Q: How does one small protein cover a greasy, aromatic surface while also answering the charged groups set around it? That is the problem posed by this target, a nuclear transport factor 2 family protein from Actinomycetes. These are the two sequences.
Target: MLAFRSTEVAAILDTTPTAVDSALRRARSRLAQAGPVETDLAEPDELVQRRLLDDYVTAFTSADHAALVALLRADVEMEMPPTPTWFTGRDAVLGFLTARILNPGQWRMTPVRANGQPAFVVYKRAAEHRYEAYGIHVLTLIGSKVARITAFNDPSLVPAFGFAVAVET
Starting minibinder, 64 residues: DRRERLRRAALKFLRSALANYRRFRAAEGGDGAKSFPGASPPPEKIFLRIMKNFLKIFLNALNQ

Predicted complex (target, then binder):
């Protein structure tokens, strides 16, 4: 049986159990049809995407504002559930990141795939040699730029990707 | 067990996100919860997209 009862999810999402079952059935079918995209040989578009993701991690973790300006689309969006905030536009997104998030050495990001989407397991520094799970960040890419940052900031989600809740360095 | 722990974590996350969203929307026209300047609640369609994406990601993680 599924990890969720459809009635529980429907009540949470304010929809019907039938709609939830249909969405879950489509998601499970898509996962079952996932191709062998995990090969040693990267397609040319995959190499460009990987470079973009590496540059993003470097810019984010080193708090490099100019690098982030170059990586974000002008119309980038950012959302961070369960916090109910949403930012639109590069100025607003970078304004928030600069004021509240970016701090050299505070963050570690480990790449993962999240339902076929580029994502990172995110750790926040808790002590000189210790990083603690913070959440999962998912990027939506358009062209060679970041169009959306979706930050699921709940550390209890991190083990779902096989990662520890803390890392010693 | 791992699957049950992940299920409980995901449901807790969804409940928190929905409760926070409803609270923020209810306070939108008044002096509501403090937020960063320039922040706004997502339109309902965007909030639902975010929640559906969360469910898809969680289901994928359960198959790993």
């Amino acid at each position: 049986m599924l990890a969720f009862r459809s009635t529980e999810v429907a009540a949470i999402l304010d929809t019907t159990p039938t709609a939830v079952d249909s969405a879950l059935r489509r998601a499970r079918s898509r996962l079952a049809q996932a191709g062998p995209v995990e090969t040693d040989l990267a397609e040319p578009d995959e190499l460009v995407q990987r470079r973009l993701l590496d540059d993003y991690v470097t810019a984010f973790t080193s708090a490099d504002h100019a690098a982030l300006v170059a990586l974000l689309r002008a119309d980038v969006e950012m959302e961070m559930p369960p916090t109910p905030t949403w930012f639109t536009g590069r100025d607003a997104v970078l304004g928030f990141l600069t004021a509240r998030i970016l701090n050299p050495g505070q963050w570690r990001m480990t790449p993962v795939r999240a339902n076929g989407q580029p994502a990172f397991v995110v750790y926040k520094r808790a002590a000189e040699h210790r990083y603690e799970a913070y959440g999962i960040h998912v990027l939506t890419l358009i062209g060679s730029k970041v169009a959306r940052i979706t930050a699921f900031n709940d550390p209890s989600l991190v083990p779902a990707f096989g990662f520890a809740v803390a890392v010693e360095t | 067990d791992r699957r049950e722990r992940l299920r409980r974590a995901a449901l807790k996350f969804l409940r928190s996100a929905l409760a926070n969203y409803r609270r923020f929307r209810a306070a939108e026209g008044g002096d509501g919860a403090k937020s960063f300047p320039g922040a706004s609640p997502p339109p309902e369609k965007i909030f639902l997209r975010i929640m559906k994406n969360f469910l898809k990601i969680f289901l994928n993680a359960l198959n790993q």
What does the site offer, and how does the starting design meet it?

A: Everything here rests on computed structures and predicted interface strength, not on measured affinities. The target shows apolar patches around F4, L13, W86, F87, F96, F152, L157 and F161, with acidic E77 and E79 on a nearby strand and basic R26, R100 and R148 at other points. The binder answers with two helices and a loop between them. On helix 1, binder L6 and F13 face apolar target residues, and R7 pairs with target E8. In the loop, binder F36 sits among target F87, G95, F96, A99 and R100. On helix 2, binder R49 forms salt bridges with target E77 and E79, while F54 and I57 cover F152. This design is the first baseline.

Q: The first candidate combines F13L, on helix 1, with A39D, in the loop. What happens?

A: The pair is predicted to strongly destabilize the complex, so the baseline stays. In the baseline, binder F13 lies against target P81, P82, F152, D154 and L157, and A39 against T85 and F87. The candidate has no reliable modelled pose, so its new contacts can't be read. Leucine gives up an aromatic ring and aspartate brings charge to an apolar spot; either may contribute, and the pair doesn't separate them.

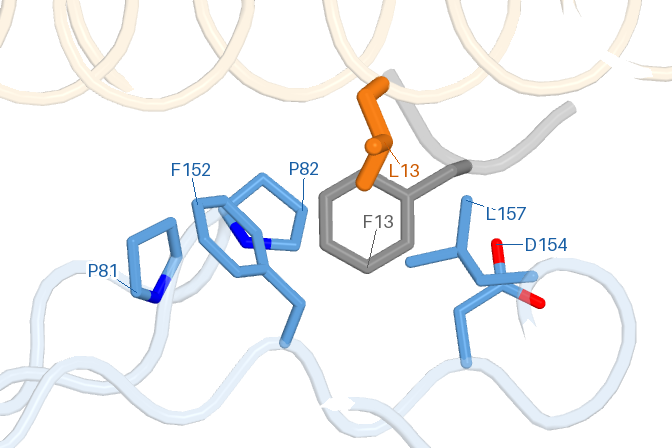
Close-up of F13L, with the old side chain gray, the new one orange, and target residues P81, P82, F152, D154 and L157 blue. Only one of the repeated predictions is pictured each time, with dashes for its possible hydrogen bonds; the text counts only contacts that most of the models share.

Q: Next is a single mutation near the end of helix 2, A61K. Does the longer, charged side chain help?

A: It is predicted to stabilize the complex, and K61 joins the baseline. Binder A61 touches target A160; K61 reaches F161 instead. A plausible reason is that lysine's long carbon chain can cover an aromatic ring while its charge stays in water.

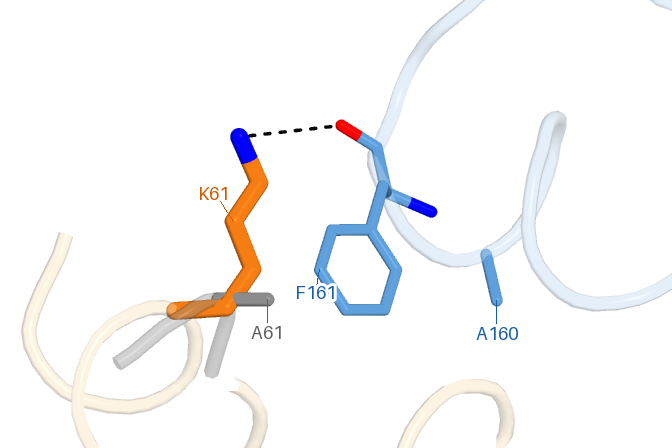
Close-up of A61K beside target residues A160 and F161.

Q: Now two apolar swaps on helix 2: I50L and I57F. Do they keep the fit?

A: No, the candidate is predicted to destabilize the complex by a wide margin, and neither mutation is kept. Binder I50 packs against target E79 and P81, and I57 against A114 and F161. With the mutations, the model no longer places the binder reliably. Polarity hardly changes, so shape is the likelier issue, perhaps the bulk of phenylalanine at 57, but the two are untested apart.

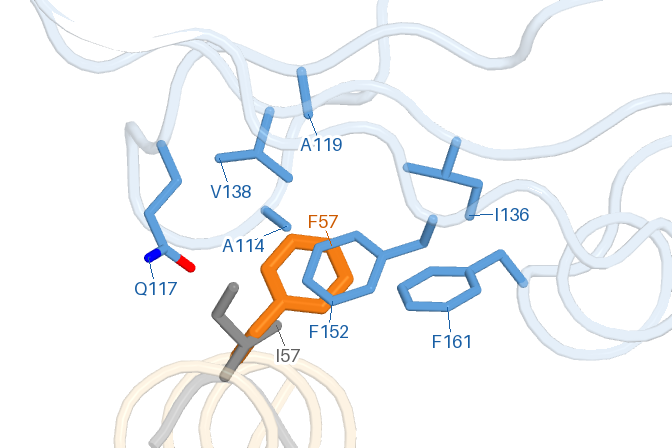
Close-up of I57F, with target residues A114, Q117, A119, I136, V138, F152 and F161.

Q: K52 on helix 2 has no steady contact with the target. What does K52F do?

A: It leaves predicted stability essentially unchanged, so K52 remains. The new phenylalanine does find apolar company in target L13, V20 and A23, and binder L11, L14 and L18 also gain contacts. The contacts alone don't explain why this brings no gain; exposing more of a greasy ring to water is one possible cost.

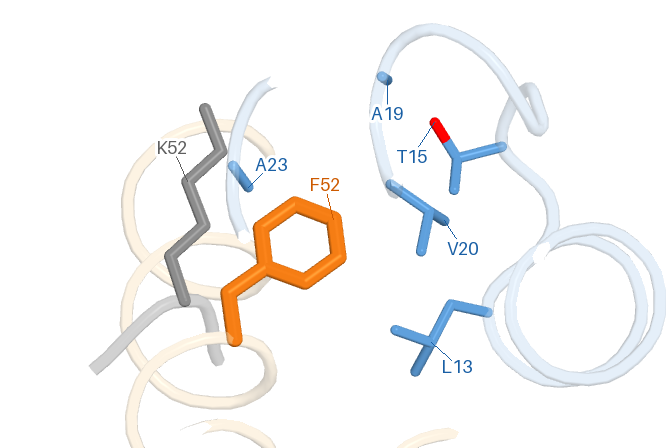
Close-up of K52F, with target residues L13, T15, A19, V20 and A23.

Q: The next candidate pairs S40T in the loop with L55W on helix 2. How does it fare?

A: It is predicted to destabilize the complex, and the baseline holds. T40 keeps both hydrogen bonds that S40 makes with the backbone of target W86. L55, which lightly touches target F4, V9 and L13, becomes a tryptophan packed on F4 alone, and the whole binder shifts. The larger ring may be hard to fit there, though the pairing leaves that unproven.

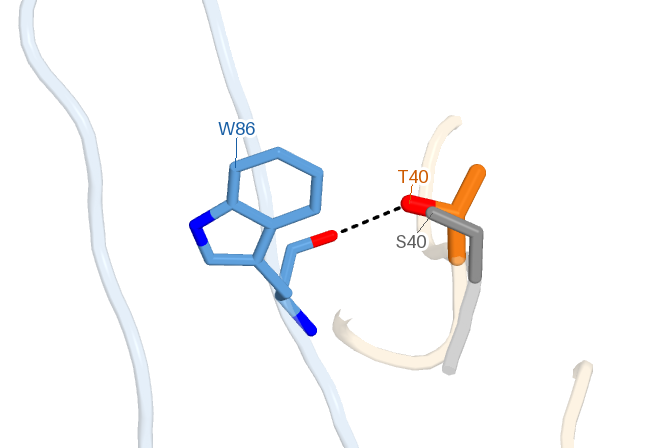
Close-up of S40T at target residue W86, with the old binder laid onto the new pose.

Q: Three mutations come together here: L6E and Y21W on helix 1, and R49Y on helix 2. What is the result?

A: This candidate is predicted to be strongly destabilizing, and nothing carries over. Binder L6 packs on target A160, Y21 only grazes P84, and R49 holds salt bridges with E77 and E79. No dependable pose remains to show what replaces them. Tyrosine can't supply arginine's positive charge and glutamate adds a charge at an apolar contact, so both are suspects, with neither singled out.

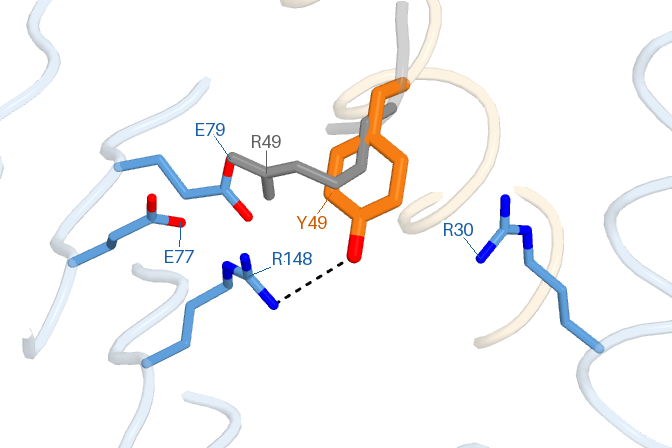
Close-up of R49Y, with target residues R30, E77, E79 and R148.

Q: What about K12R and L18A on helix 1, together with K61A, which restores the starting residue at 61?

A: Predicted stability barely moves, so the baseline keeps K12, L18 and K61. Position 12 has no steady target contact with either residue. A18 still touches target I12, as L18 does, and A61 rests on A160 and F161. Binder R22 also gains a hydrogen bond to the backbone of I12. Losing K61 costs nothing visible in this company, which makes the benefit of A61K look modest or dependent on context.

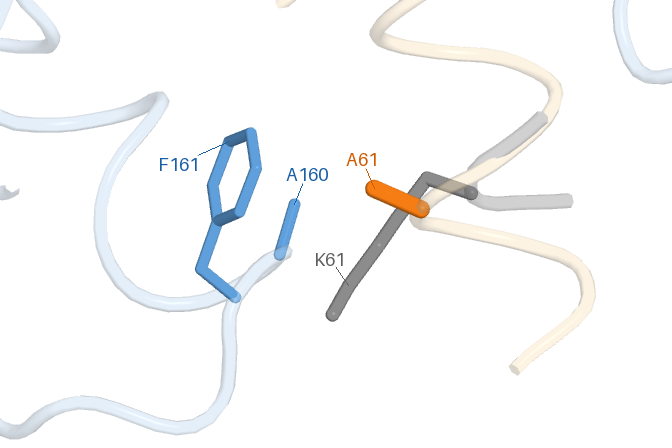
Close-up of K61A beside target residues A160 and F161.

Q: The next set is F36Y and A39R in the loop, plus N60D on helix 2. Does the loop tolerate this?

A: The set is predicted to destabilize the complex severely, and all three are dropped. Binder F36 loses its whole neighborhood of target F87, G95, F96, A99 and R100, as Y36 has no steady contact. R39 only grazes W86 and F87, where A39 packs on T85 and F87. D60, by contrast, gains a hydrogen bond to the backbone of N115. The loss probably lies in the loop, where polar or bulky groups replace small or purely apolar ones, but F36Y and A39R can't be told apart.

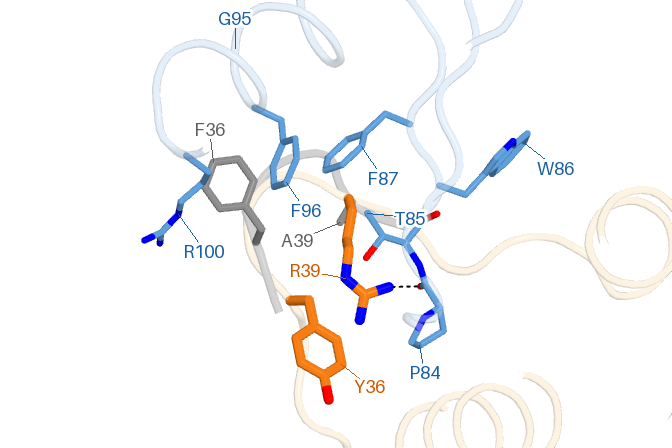
Close-up of F36Y and A39R, with target residues P84, T85, W86, F87, G95, F96 and R100.

Q: Another triple follows: L6M on helix 1, with M51T and N60L on helix 2. What is predicted?

A: A large loss of stability, so the baseline is unchanged. Binder L6 covers target A160, M51 packs on L13 and P81, and N60 lightly touches L31 and N115. The mutated complex has no trustworthy pose. Threonine is smaller and more polar than methionine, which may weaken the contact with L13 and P81, but the other two mutations could matter as well.

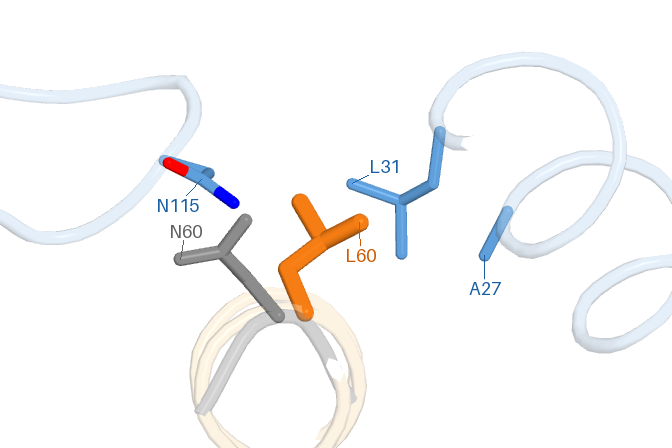
Close-up of N60L, with target residues A27, L31 and N115.

Q: P43D in the loop and R49L on helix 2 come as a pair. Where does that lead?

A: Again the complex is predicted to be strongly destabilized, and both are rejected. Binder P43 packs on target W86, and R49 bridges E77 and E79. The modelled pose is lost. Leucine can't pair with two acids, just as tyrosine can't, so a missing positive charge at 49 is a reasonable inference. Aspartate beside W86 may add to the harm.

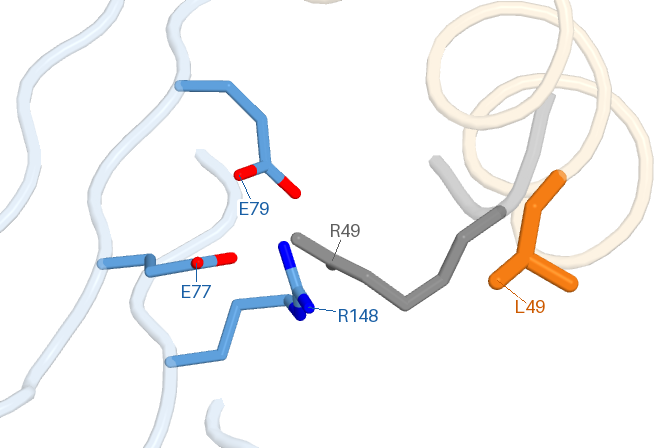
Close-up of R49L, with target residues E77, E79 and R148.

Q: Next are L11R and Y21Q on helix 1, with L55V on helix 2. Can the interface absorb them?

A: Apparently not: the candidate is predicted to destabilize the complex greatly, and the baseline stands. Binder R11 packs on target F4 and I12 where L11 had F4 and E8. Q21 has no steady contact, and V55 merely brushes M1. The pose shifts, and F13 loses D154 and L157. Smaller valine may fill the space near F4 and V9 less well than leucine, but the three mutations share the blame.

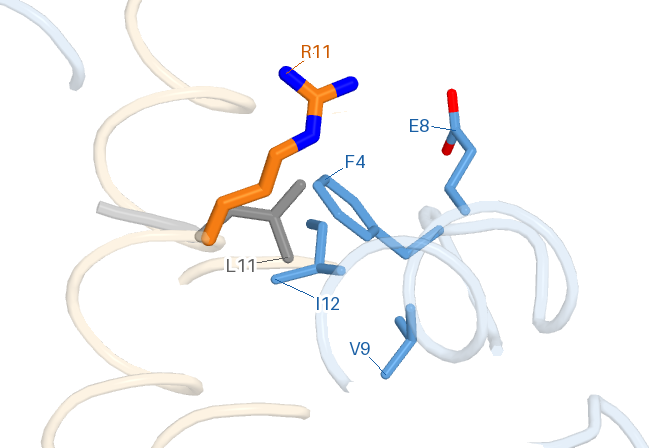
Close-up of L11R, with target residues F4, E8, V9 and I12.

Q: Now S40R in the loop with I50T on helix 2. Does added polarity pay here?

A: Yes, the pair is predicted to stabilize the complex, and both mutations enter the baseline. R40 keeps the backbone-to-backbone hydrogen bond with target W86 but gives up the one made by the serine side chain. T50 forms a hydrogen bond to E79 and packs on E79 and F152, where I50 packed on E79 and P81. A polar group beside an acid is a sensible match, though the gain belongs to the pair.

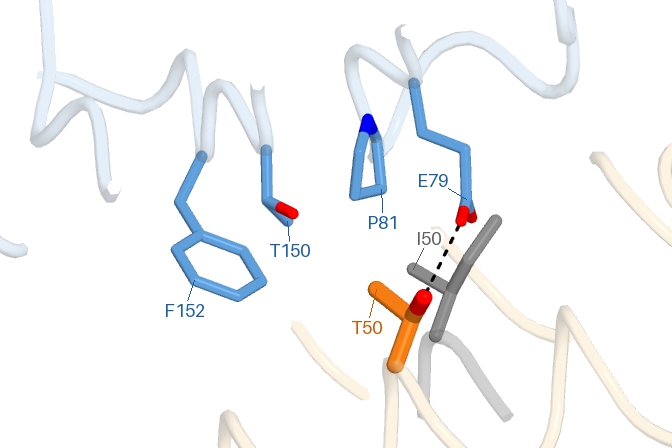
Close-up of I50T, with target residues E79, P81, T150 and F152.

Q: K34L in the loop, E44K at the start of helix 2 and L59Q further along it come next. What do they do together?

A: Together they are predicted to stabilize the complex, and all three are carried forward. K34 has no steady contact, whereas L34 packs on target T85, F87 and F96, an apolar match. Position 44 touches nothing steadily before or after. Q59 keeps the contacts with A3 and F4, adds L2 and L24, and hydrogen-bonds to the backbone of A3 and F4. L34 and Q59 look like the likelier contributors, but no candidate isolates them.

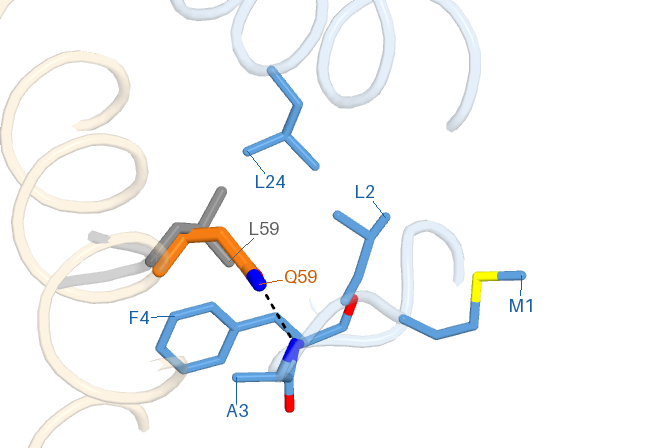
Close-up of L59Q, with target residues M1, L2, A3, F4 and L24.

Q: Near the end of the binder, what does N63D change?

A: Very little; predicted stability is about the same, so N63 stays. Asparagine barely meets target M1 and A3, while D63 hydrogen-bonds to the backbone of A3. The contacts don't show why that extra bond brings no gain.

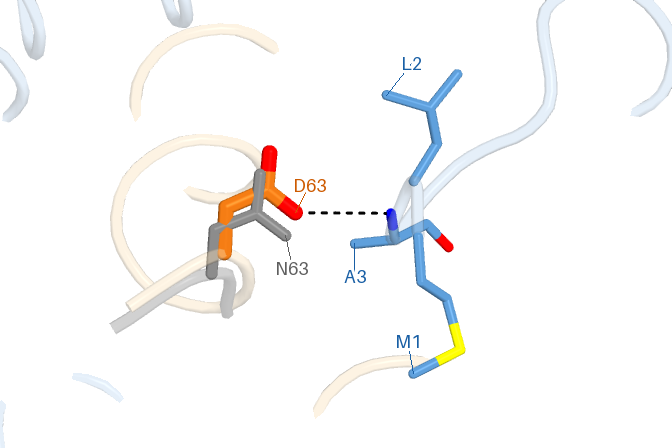
Close-up of N63D, with target residues M1, L2 and A3.

Q: Then L6I on helix 1 with K56R on helix 2. Does either shape matter?

A: The pair is predicted to neither stabilize nor destabilize the complex noticeably, and the baseline is kept. I6 still packs on target A160 but loses P159. R56 touches A23, R26 and A27. Both lysine and arginine are positive, so this swap does nothing to relieve the like charge of R26.

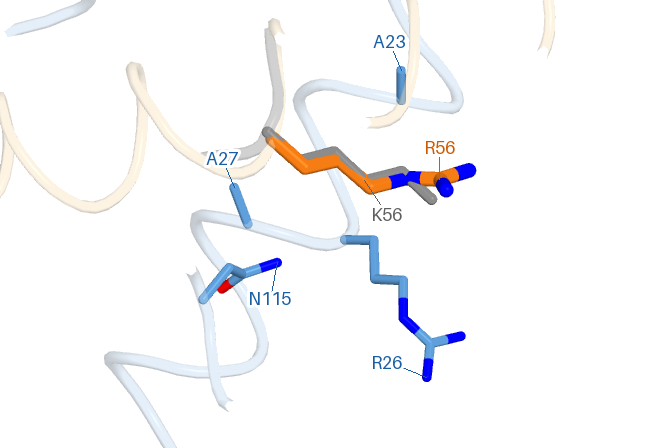
Close-up of K56R, with target residues A23, R26, A27 and N115.

Q: K52F returns, now with A17S on helix 1 and N60E on helix 2. Is the newer baseline more receptive?

A: There is no meaningful predicted change, and none of the three is adopted. F52 again packs on target L13, V20 and A23, S17 stays on P82, and E60 hydrogen-bonds to the backbone of N115. Q59 loses its touch on L24. As before, extra aromatic contact at 52 doesn't translate into predicted stability.

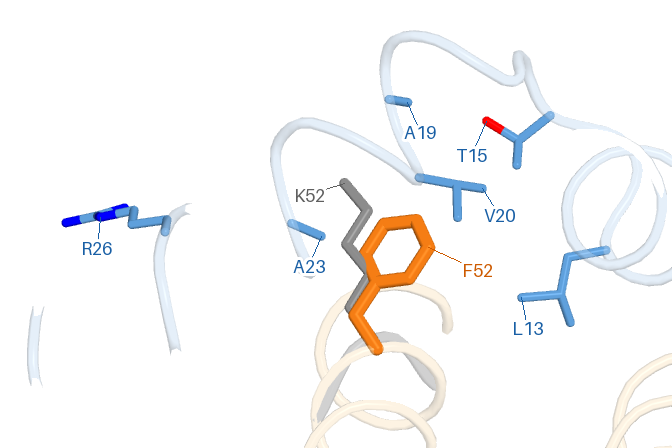
Close-up of K52F, with target residues L13, T15, A19, V20, A23 and R26.

Q: What if R7E and L18A on helix 1 are joined by F58A on helix 2?

A: Surprisingly, predicted stability holds about level, though the baseline isn't replaced. E7 loses the salt bridge with target E8 and packs on L2 and A3. A18 moves from L13 to I12, and A58 keeps F4 but loses L157, A160 and F161. Binder R15 now pairs with E8, and L6 reaches F161, which may offset part of the loss.

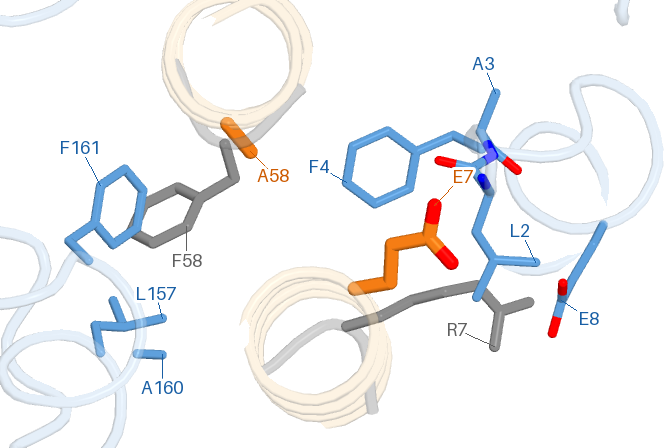
Close-up of R7E and F58A, with target residues L2, A3, F4, E8, L157, A160 and F161.

Q: And K56R by itself?

A: It is predicted to have no real effect, so K56 remains. R56 packs on target A23 but not A27, while neighboring K52 gains a hydrogen bond to the backbone of A19. With the charge unchanged, a neutral result is unsurprising.

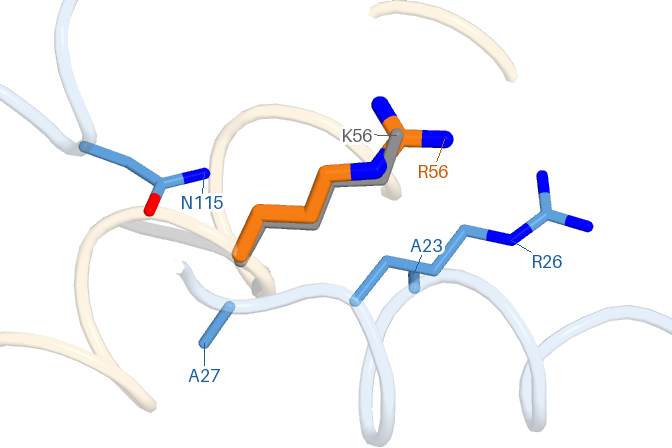
Close-up of K56R alone, with target residues A23, R26, A27 and N115.

Q: Which design is the overall best, then?

A: It is the baseline carrying K34L, S40R, E44K, I50T, L59Q and A61K, and it is predicted to be far more stable in complex than the start.
Final minibinder: DRRERLRRAALKFLRSALANYRRFRAAEGGDGALSFPGARPPPKKIFLRTMKNFLKIFQNKLNQ

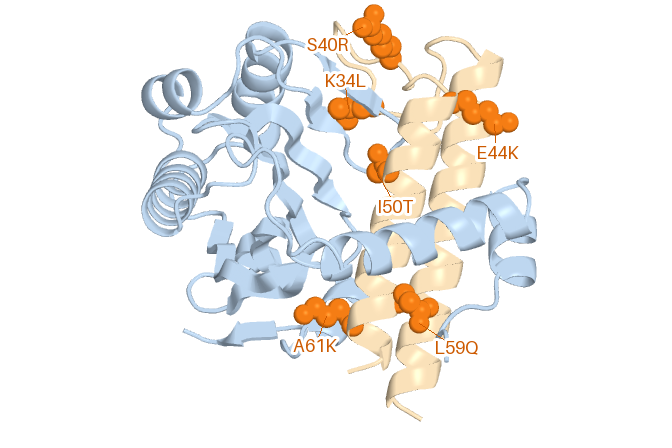
The whole final complex, with the target pale blue, the binder pale orange, and the side chains that differ from the start as orange spheres.

Q: What does this target want from a binder?

A: The predictions favor apolar side chains at the loop and helix faces that meet its aromatic residues. In the loop, binder F36 and L34 cover target F87 and F96, and small A39 fits beside them; the candidates with aspartate or arginine at 39 both fail, though always with a partner mutation. On the helices, F13 and F54 cover F152 and L157, and I57 packs on A114. L55 suits the space by F4 and V9, since the candidates with tryptophan or valine there both do worse, again in company.

Charge and polarity pay in particular places. Position 49 favors arginine, facing E77 and E79; both candidates that remove it are strongly destabilized, alongside other changes. T50 beside E79, R40 near W86 and T88, and Q59 at the backbone of A3 and F4 all belong to predicted gains, but each arrived with others. K61 helps alone, yet its reversal within a group costs nothing clear.

Other positions look forgiving: lysine or arginine at 56, and lysine or phenylalanine at 52. Even the R7 salt bridge can be lost without a clear penalty when R15 takes up E8. What to avoid, as far as grouped mutations can show, is charge against the apolar patches, loss of the positive charge at 49, and reshaping the larger apolar contacts. A new contact alone isn't a reason to expect tighter binding.